# Tuning a helical minibinder against FliT

The starting design was an 84-residue minibinder that laid its third and fourth helices against the flagellar protein FliT from Gammaproteobacteria. Every structure and binding outcome described here was computed, and none was measured experimentally.

Target sequence: MSVIPASFTSLVRTRRSLEKAYQSGDWESVREVDVLLGDCLNRAFDDSDRDTTVLIEELEKVLRLYANIVSTLPVQGVAADLKIGNTLQNNPPLD

Starting binder: SRKELKEIKKHLKELRKAFKNGDTEKALESAEKILEIADQYYIGYKIALETNAIVKELKRDPKSPDIEKIINLLEEFVEFLEAA

Predicted starting complex, target first:
């Protein structure tokens, strides 16, 4: 049985969530989903069952989406927040 | 910043050259330099994600043609950031 890895499914779902947040102008969700997408990418490339060709196709979609996001930033605030991985790891939910 | 992006571009060129020469150790060294720069900066997180993908594929299959595809995507993204 050919099974699509859960790591890839999670990556695609998360990229689509980011796309929906961007299209809606929901910048808070863009920030949140951006962190999840990074984790999903790392897990997908670590998965021993991965199809690297399909992952590269998805990576291209992710980068195109981020290029659109960066191009749309009227105040550069969202671009500043796209370094979210370090921020969340340095300030876990103890806010 | 533009200074950090220029440095990343420099190391990416070294990475591509090392990969094409089959020098996996040098390619990994160049990738680590990109990661060090990217870790310190706001936009570098996205660059780090792509660079880590290169490192993972180099360790799995150092001659994979997929590596150059990822290098090309990262180059395109860095050039976009420089123009923005």
């Amino acid at each position: 049985m050919s099974v699509i890895p859960a790591s890839f499914t999670s990556l695609v779902r998360t990229r689509r969530s980011l796309e929906k947040a961007y299209q809606s102008g929901d910048w808070e969700s863009v920030r949140e989903v951006d962190v999840l997408l990074g984790d999903c990418l790392n897990r997908a490339f670590d998965d021993s069952d991965r199809d690297t060709t399909v992952l590269i196709e998805e990576l291209e979609k992710v980068l195109r989406l981020y290029a659109n996001i960066v191009s749309t930033l009227p105040v550069q605030g969202v671009a500043a927040d796209l370094k979210i991985g370090n921020t969340l790891q340095n300030n876990p939910p103890l806010d | 910043s533009r200074k950090e992006l220029k440095e990343i571009k420099k190391h990416l060129k070294e990475l591509r050259k090392a990969f094409k020469n089959g020098d996996t150790e040098k390619a990994l060294e160049s990738a680590e330099k990109i990661l060090e720069i990217a870790d310190q900066y706001y936009i570098g997180y996205k660059i780090a994600l792509e660079t880590n993908a290169i490192v993972k594929e180099l360790k799995r299959d150092p001659k994979s043609p997929d590596i150059e595809k990822i290098i090309n995507l990262l180059e395109e993204f860095v050039e976009f950031l420089e123009a923005a």

On binder helix 3, Leu49 and Ala53 rested against FliT Gly38, Leu41 and Phe45, while Lys46, Lys56 and Glu57 formed salt bridges with FliT Asp34, Asp46 and Arg50, respectively. Helix 4 set Ile70, Leu73, Phe77 and Phe80 along a largely hydrophobic target stripe running from Ile56 to Val70. Below, residues belong to the binder unless marked as FliT's or the target's.

## Trial 1: Q40E

Q40E left predicted binding essentially unchanged. Neither glutamine nor glutamate at this helix 2 position kept a steady contact with the target, although Tyr42 gained a hydrogen bond to FliT Asp34. The starting design remained the current lead.

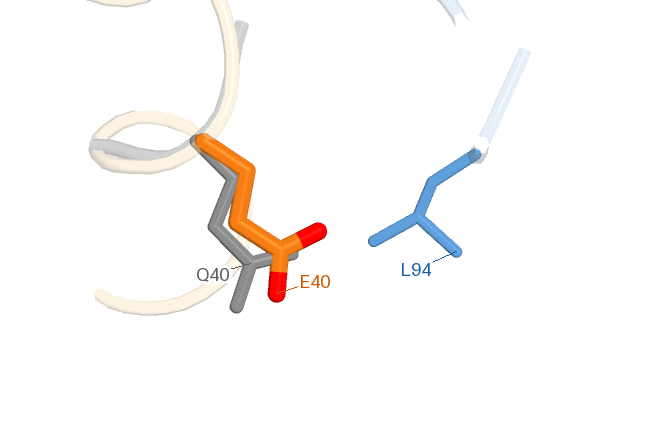
Q40E near FliT Leu94, with the old binder laid onto the new pose; close-ups show old side chains in gray, new ones in orange and target residues in blue. Throughout, dashed lines are the polar contacts of just the one model drawn; the text counts only contacts that most of the models share.

## Trial 2: Y42F/R60A

Y42F/R60A lowered predicted affinity and was dropped. On helix 3, Tyr42 had lain against FliT Ala79 through Lys83, and Arg60 against FliT Arg50 despite their like charges. The variant could not be placed reliably, and the effects of losing the hydroxyl and the long basic side chain could not be separated.

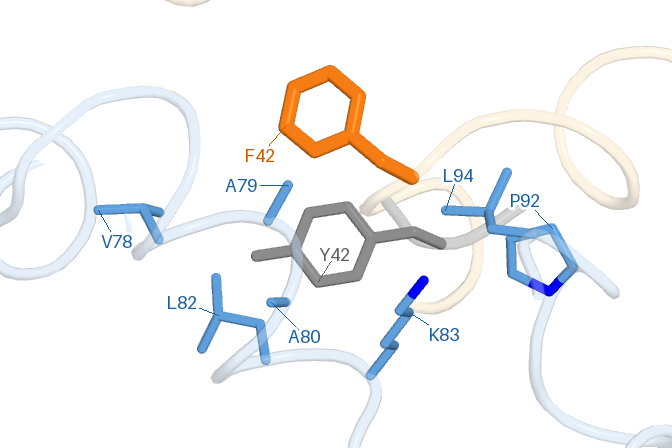
Y42F with FliT Val78, Ala79, Ala80, Leu82, Lys83, Pro92 and Leu94.

## Trial 3: Y42P

Y42P improved predicted binding and became the current lead. Proline gave up tyrosine's broad contact with FliT Ala79 through Lys83 and only grazed Lys83, so the contacts do not explain the gain. Position 42 begins helix 3, where proline's restricted backbone often fits well, which may have helped.

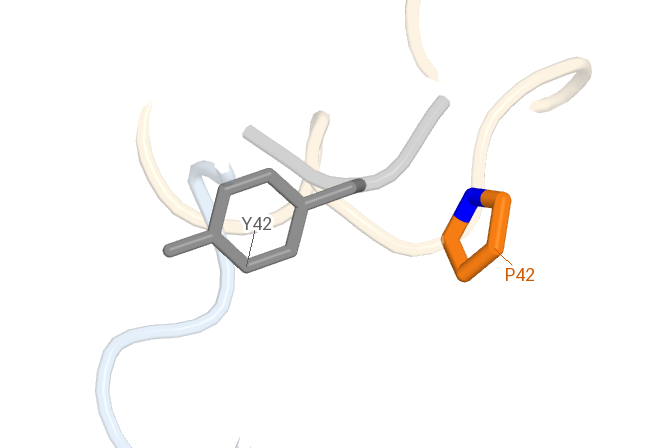
Y42P, with the old binder laid onto the new pose and no target residue close enough to draw.

## Trial 4: L73K

L73K was strongly disfavored by the calculation. Leu73, on helix 4, had nestled against FliT Leu59, Glu60 and Leu63, and no dependable pose emerged with lysine. Putting a charge between the target's leucines probably cost more than the nearby glutamate could repay.

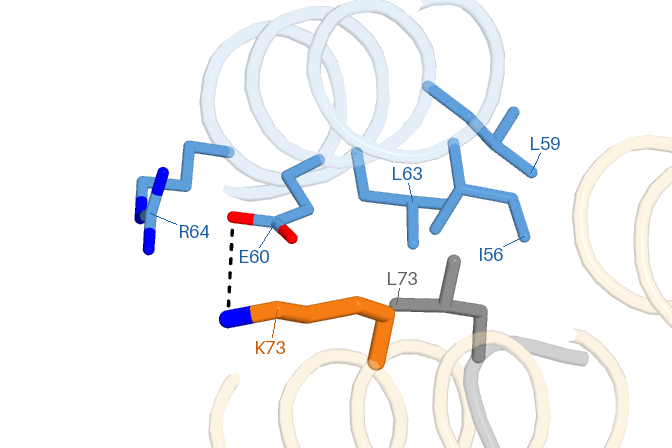
L73K with FliT Ile56, Leu59, Glu60, Leu63 and Arg64.

## Trial 5: L73I

With L73I, predicted affinity was much lower. The binding pose again became uncertain, even though isoleucine keeps leucine's size and hydrophobicity. Isoleucine branches closer to the backbone and is less comfortable in helices, suggesting that shape also mattered beside FliT Leu59 and Leu63. Leu73 stayed.

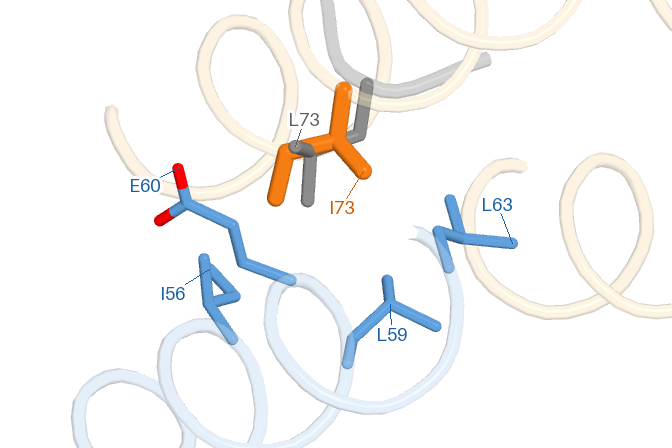
L73I with FliT Ile56, Leu59, Glu60 and Leu63.

## Trial 6: L49H

Predicted binding was about the same with L49H, which was not kept. Histidine covered FliT Gly38 from helix 3 just as leucine had, and Phe77 picked up contact with FliT Tyr66. Glycine's lack of a side chain may leave room for different partners here.

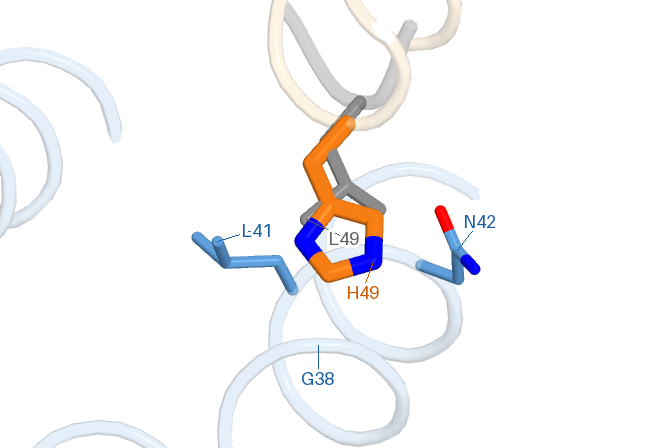
L49H with FliT Gly38, Leu41 and Asn42.

## Trial 7: Y45R

The calculation favored Y45R, and it joined Pro42 in the current lead. Tyr45 on helix 3 had touched FliT Gly38, whereas arginine found no steady partner. Hydrogen bonds from Lys46 to FliT Tyr66 and from Arg60 to FliT Thr52 also disappeared. These contacts do not account for the gain, though attraction to the target's acidic Asp34 and Asp39 is plausible.

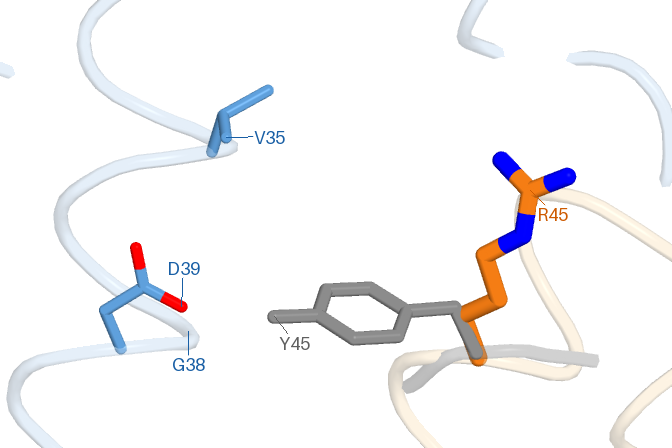
Y45R with FliT Val35, Gly38 and Asp39.

## Trial 8: F80I

F80I reduced predicted binding, so Phe80 was retained. Near the end of helix 4, phenylalanine had spanned FliT Ala67 and Val70, but isoleucine reached only the alanine. The shorter, branched side chain probably covered this surface less well than a ring.

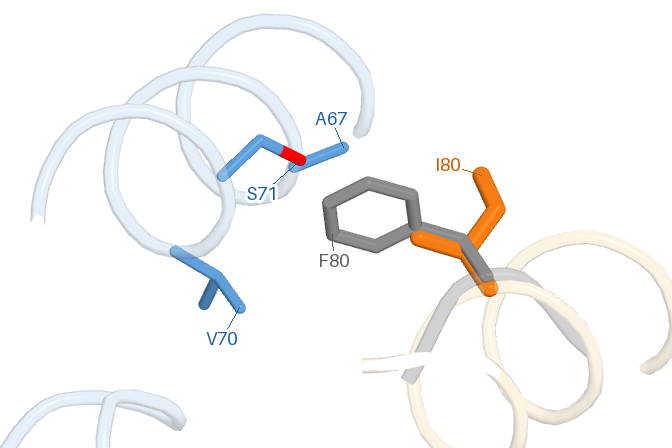
F80I with FliT Ala67, Val70 and Ser71.

## Trial 9: Y41R/K46R/R60E

Y41R/K46R/R60E gave far lower predicted affinity and was discarded. Loop residue Tyr41 had lacked a steady partner, while Lys46 had paired with FliT Asp34 and leaned on FliT Tyr66. Arg60 had touched FliT Arg50 and hydrogen-bonded to the target's Ser48 backbone. Glutamate opposite an arginine looks attractive on paper, but the variant had no trustworthy pose, and no single mutation could be blamed.

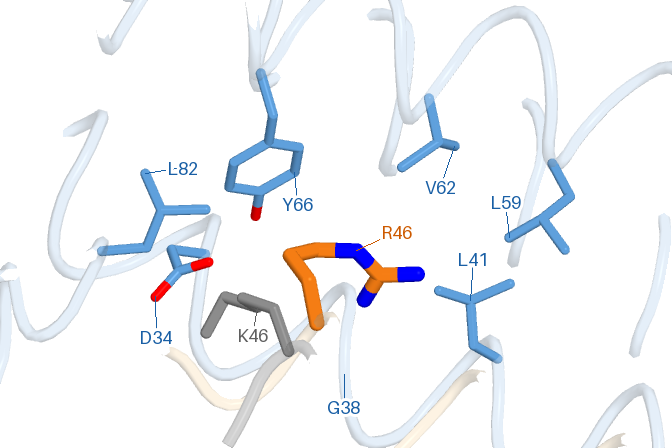
K46R with FliT Asp34, Gly38, Leu41, Leu59, Val62, Tyr66 and Leu82.

## Trial 10: I43L/A53E

Predicted binding was sharply reduced by I43L/A53E, and the current lead stood. On helix 3, Ile43 had contacted FliT Leu82 and Ile84, and Ala53 had sat against FliT Phe45. The mutant could not be positioned with confidence. Pressing a larger, charged side chain onto an aromatic ring is a plausible cause, but neither mutation was tested alone.

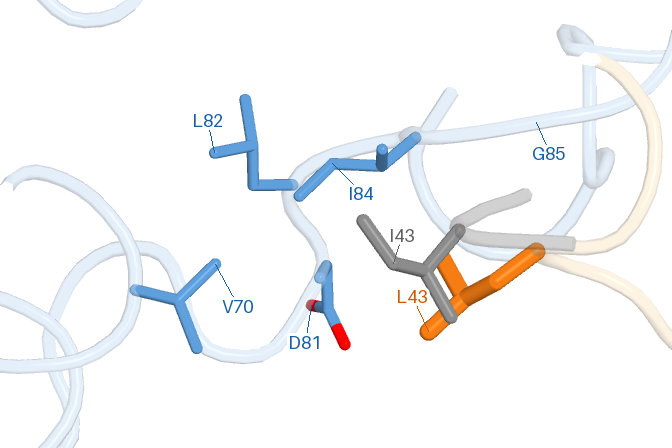
I43L with FliT Val70, Asp81, Leu82, Ile84 and Gly85.

## Trial 11: K46S/E50T/R60L

K46S/E50T/R60L gave higher predicted affinity, and all three helix 3 mutations entered the current lead. Ser46 kept contact with FliT Tyr66 but gave up lysine's salt bridge to FliT Asp34. Thr50 only brushed FliT Leu59 and Leu63, where glutamate had rested on the latter, and Leu60 hardly reached FliT Arg50.

Elsewhere, Arg45 gained a hydrogen bond to the target's Val35 backbone, Leu49 reached FliT Leu41, and Phe77 reached FliT Ala67. Removing long, charged side chains may have let their neighbors settle closer, though the credit belongs to the set.

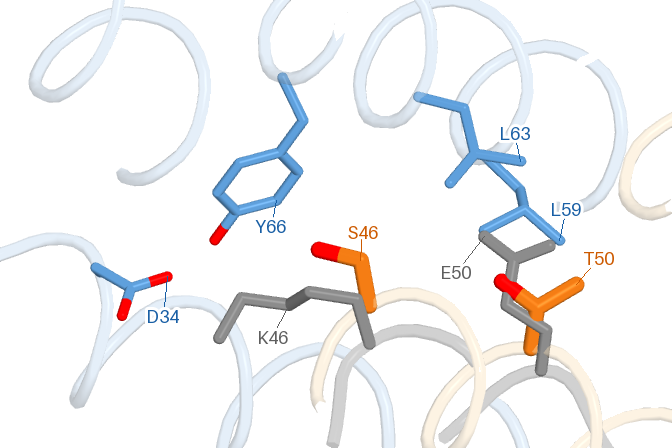
K46S/E50T with FliT Asp34, Leu59, Leu63 and Tyr66.

## Trial 12: F80Y

F80Y made no clear difference to predicted binding and was not carried forward. Tyrosine preserved the contact with FliT Ala67 and added a hydrogen bond to its backbone. That bond may merely have replaced one the hydroxyl would otherwise make with water.

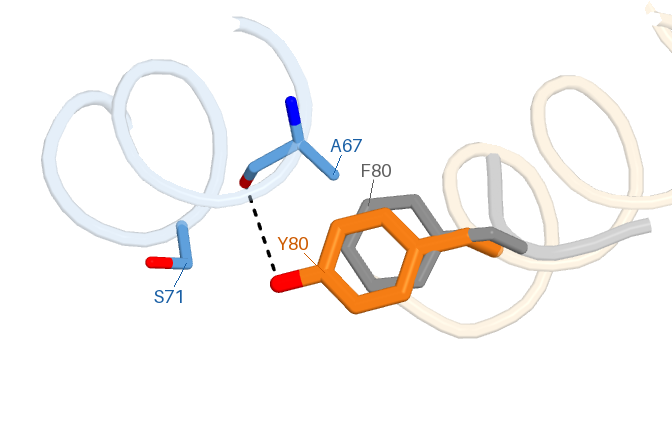
F80Y with FliT Ala67 and Ser71.

## Trial 13: Y41F/F80Y/L81F

The calculation disfavored Y41F/F80Y/L81F, leaving the current lead in place. Position 41 lost its faint contact with FliT Leu82, Tyr80 stayed on FliT Ala67, and Phe81 added that alanine to leucine's contact with FliT Val70.

Helix 3 gained some packing, but Leu49 left FliT Gly38, and Arg45 and Lys56 lost hydrogen bonds to the target backbone at Val35 and Asn42. Since F80Y alone was neutral, the other mutations or the combination probably caused the decline.

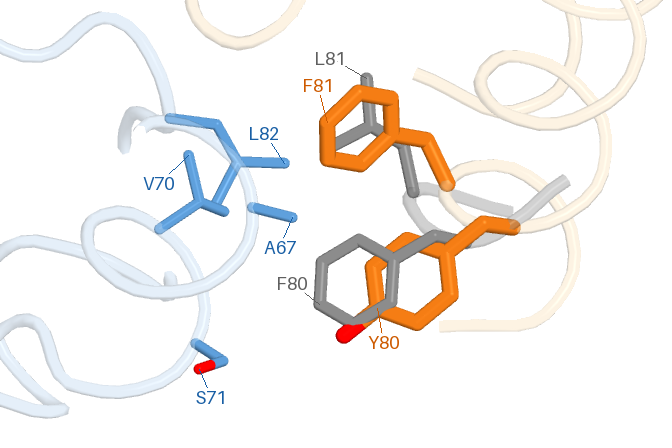
F80Y/L81F with FliT Ala67, Val70, Ser71 and Leu82.

## Trial 14: P42T/L49S

With P42T/L49S, predicted affinity held roughly level, and neither mutation was kept. Thr42 lay against FliT Ile84, replacing proline's glancing contacts nearby. Ser49 retained FliT Leu41 but lost FliT Gly38, and Arg45 lost its backbone hydrogen bond. Both positions appeared tolerant, although opposing effects could have canceled.

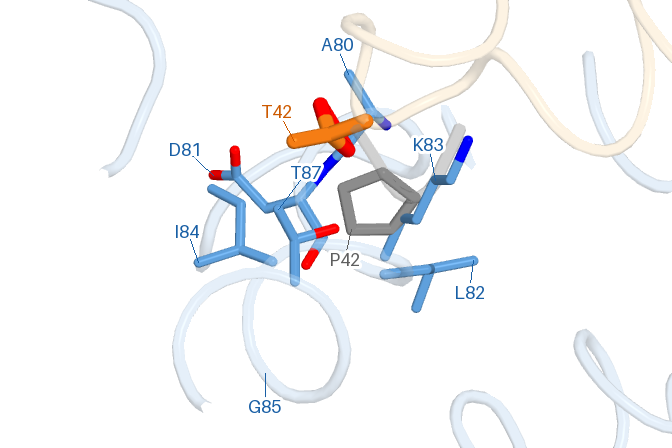
P42T with FliT Ala80 through Gly85 and Thr87.

## Trial 15: P42E/E57Y/F80M

P42E/E57Y/F80M greatly reduced predicted binding and was rejected. Glu42 contacted FliT Lys83 and Asn86, and Met80 remained on FliT Ala67. Tyr57 traded the salt bridge with FliT Arg50 for hydrogen bonds to target Arg50 and Thr52 and packing against target Phe45 and Thr52.

The pose shifted, with Lys56 leaving FliT Phe45 and Ala84 meeting FliT Ser71. Losing the charge pair may have mattered, but its effect was not isolated.

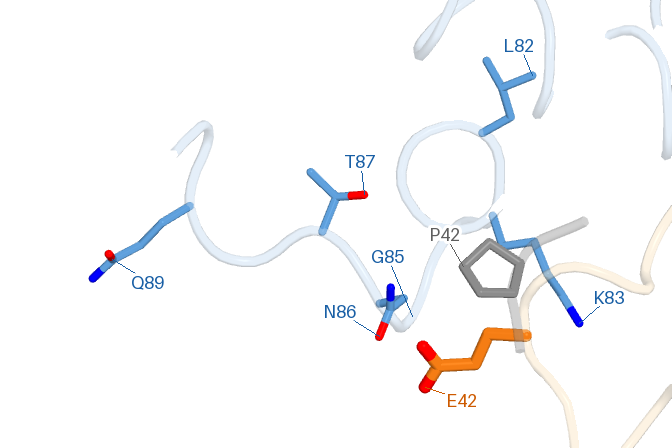
P42E with FliT Leu82, Lys83, Gly85, Asn86, Thr87 and Gln89.

## Trial 16: L60R/F77Y

Predicted affinity was higher with L60R/F77Y, which became the current lead. The restored Arg60 again lay against FliT Arg50 despite their shared charge. Tyr77 touched FliT Leu63, Tyr66 and Ala67, just as phenylalanine had. Fuller packing at position 60 or a more polar ring edge at 77 may have helped, but the contacts do not settle which.

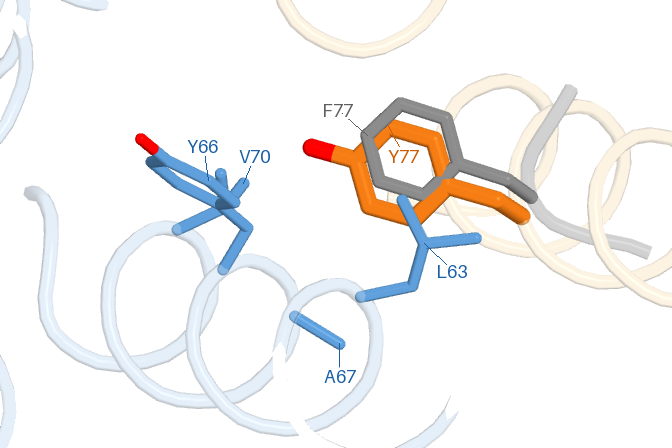
F77Y with FliT Leu63, Tyr66, Ala67 and Val70.

## The resulting design and what FliT wants

The best design overall came from trial 16. It carried Y42P/Y45R/K46S/E50T/F77Y, and its predicted binding was greatly improved over the start, with a confidently modelled interface.

Final binder: SRKELKEIKKHLKELRKAFKNGDTEKALESAEKILEIADQYPIGRSIALTTNAIVKELKRDPKSPDIEKIINLLEEYVEFLEAA

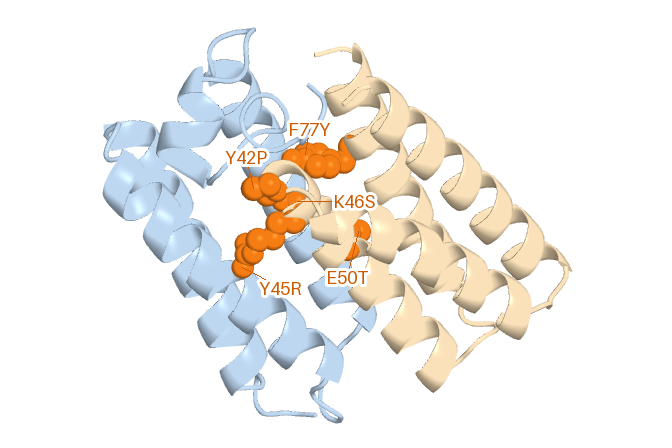
The whole final complex, with FliT in pale blue, the binder in pale orange and side chains that differ from the start as orange spheres.

The predictions favor a hydrophobic helix 4 face along FliT's stripe from Ile56 to Val70. Leucine at 73 was the clearest preference, accompanied by Ile70, aromatic rings at 77 and 80, and Leu81.

On helix 3, they favor a small Ala53 against FliT Phe45, flanked by complementary charges: Arg45, Lys56 and Glu57 ended up paired with target Asp34, Asp46 and Arg50. Proline suited position 42, and short, neutral side chains at 46 and 50 were favored as part of a set. Position 49 appeared permissive, and Arg60 was acceptable even beside a like charge.

The calculations argue against lysine or isoleucine at 73 and isoleucine at 80. More tentatively, since these changes came in combinations, they discourage a charge at 53, a ring at 81 and the loss of Glu57. An extra hydrogen bond or contact was not, by itself, a reliable sign of higher predicted affinity.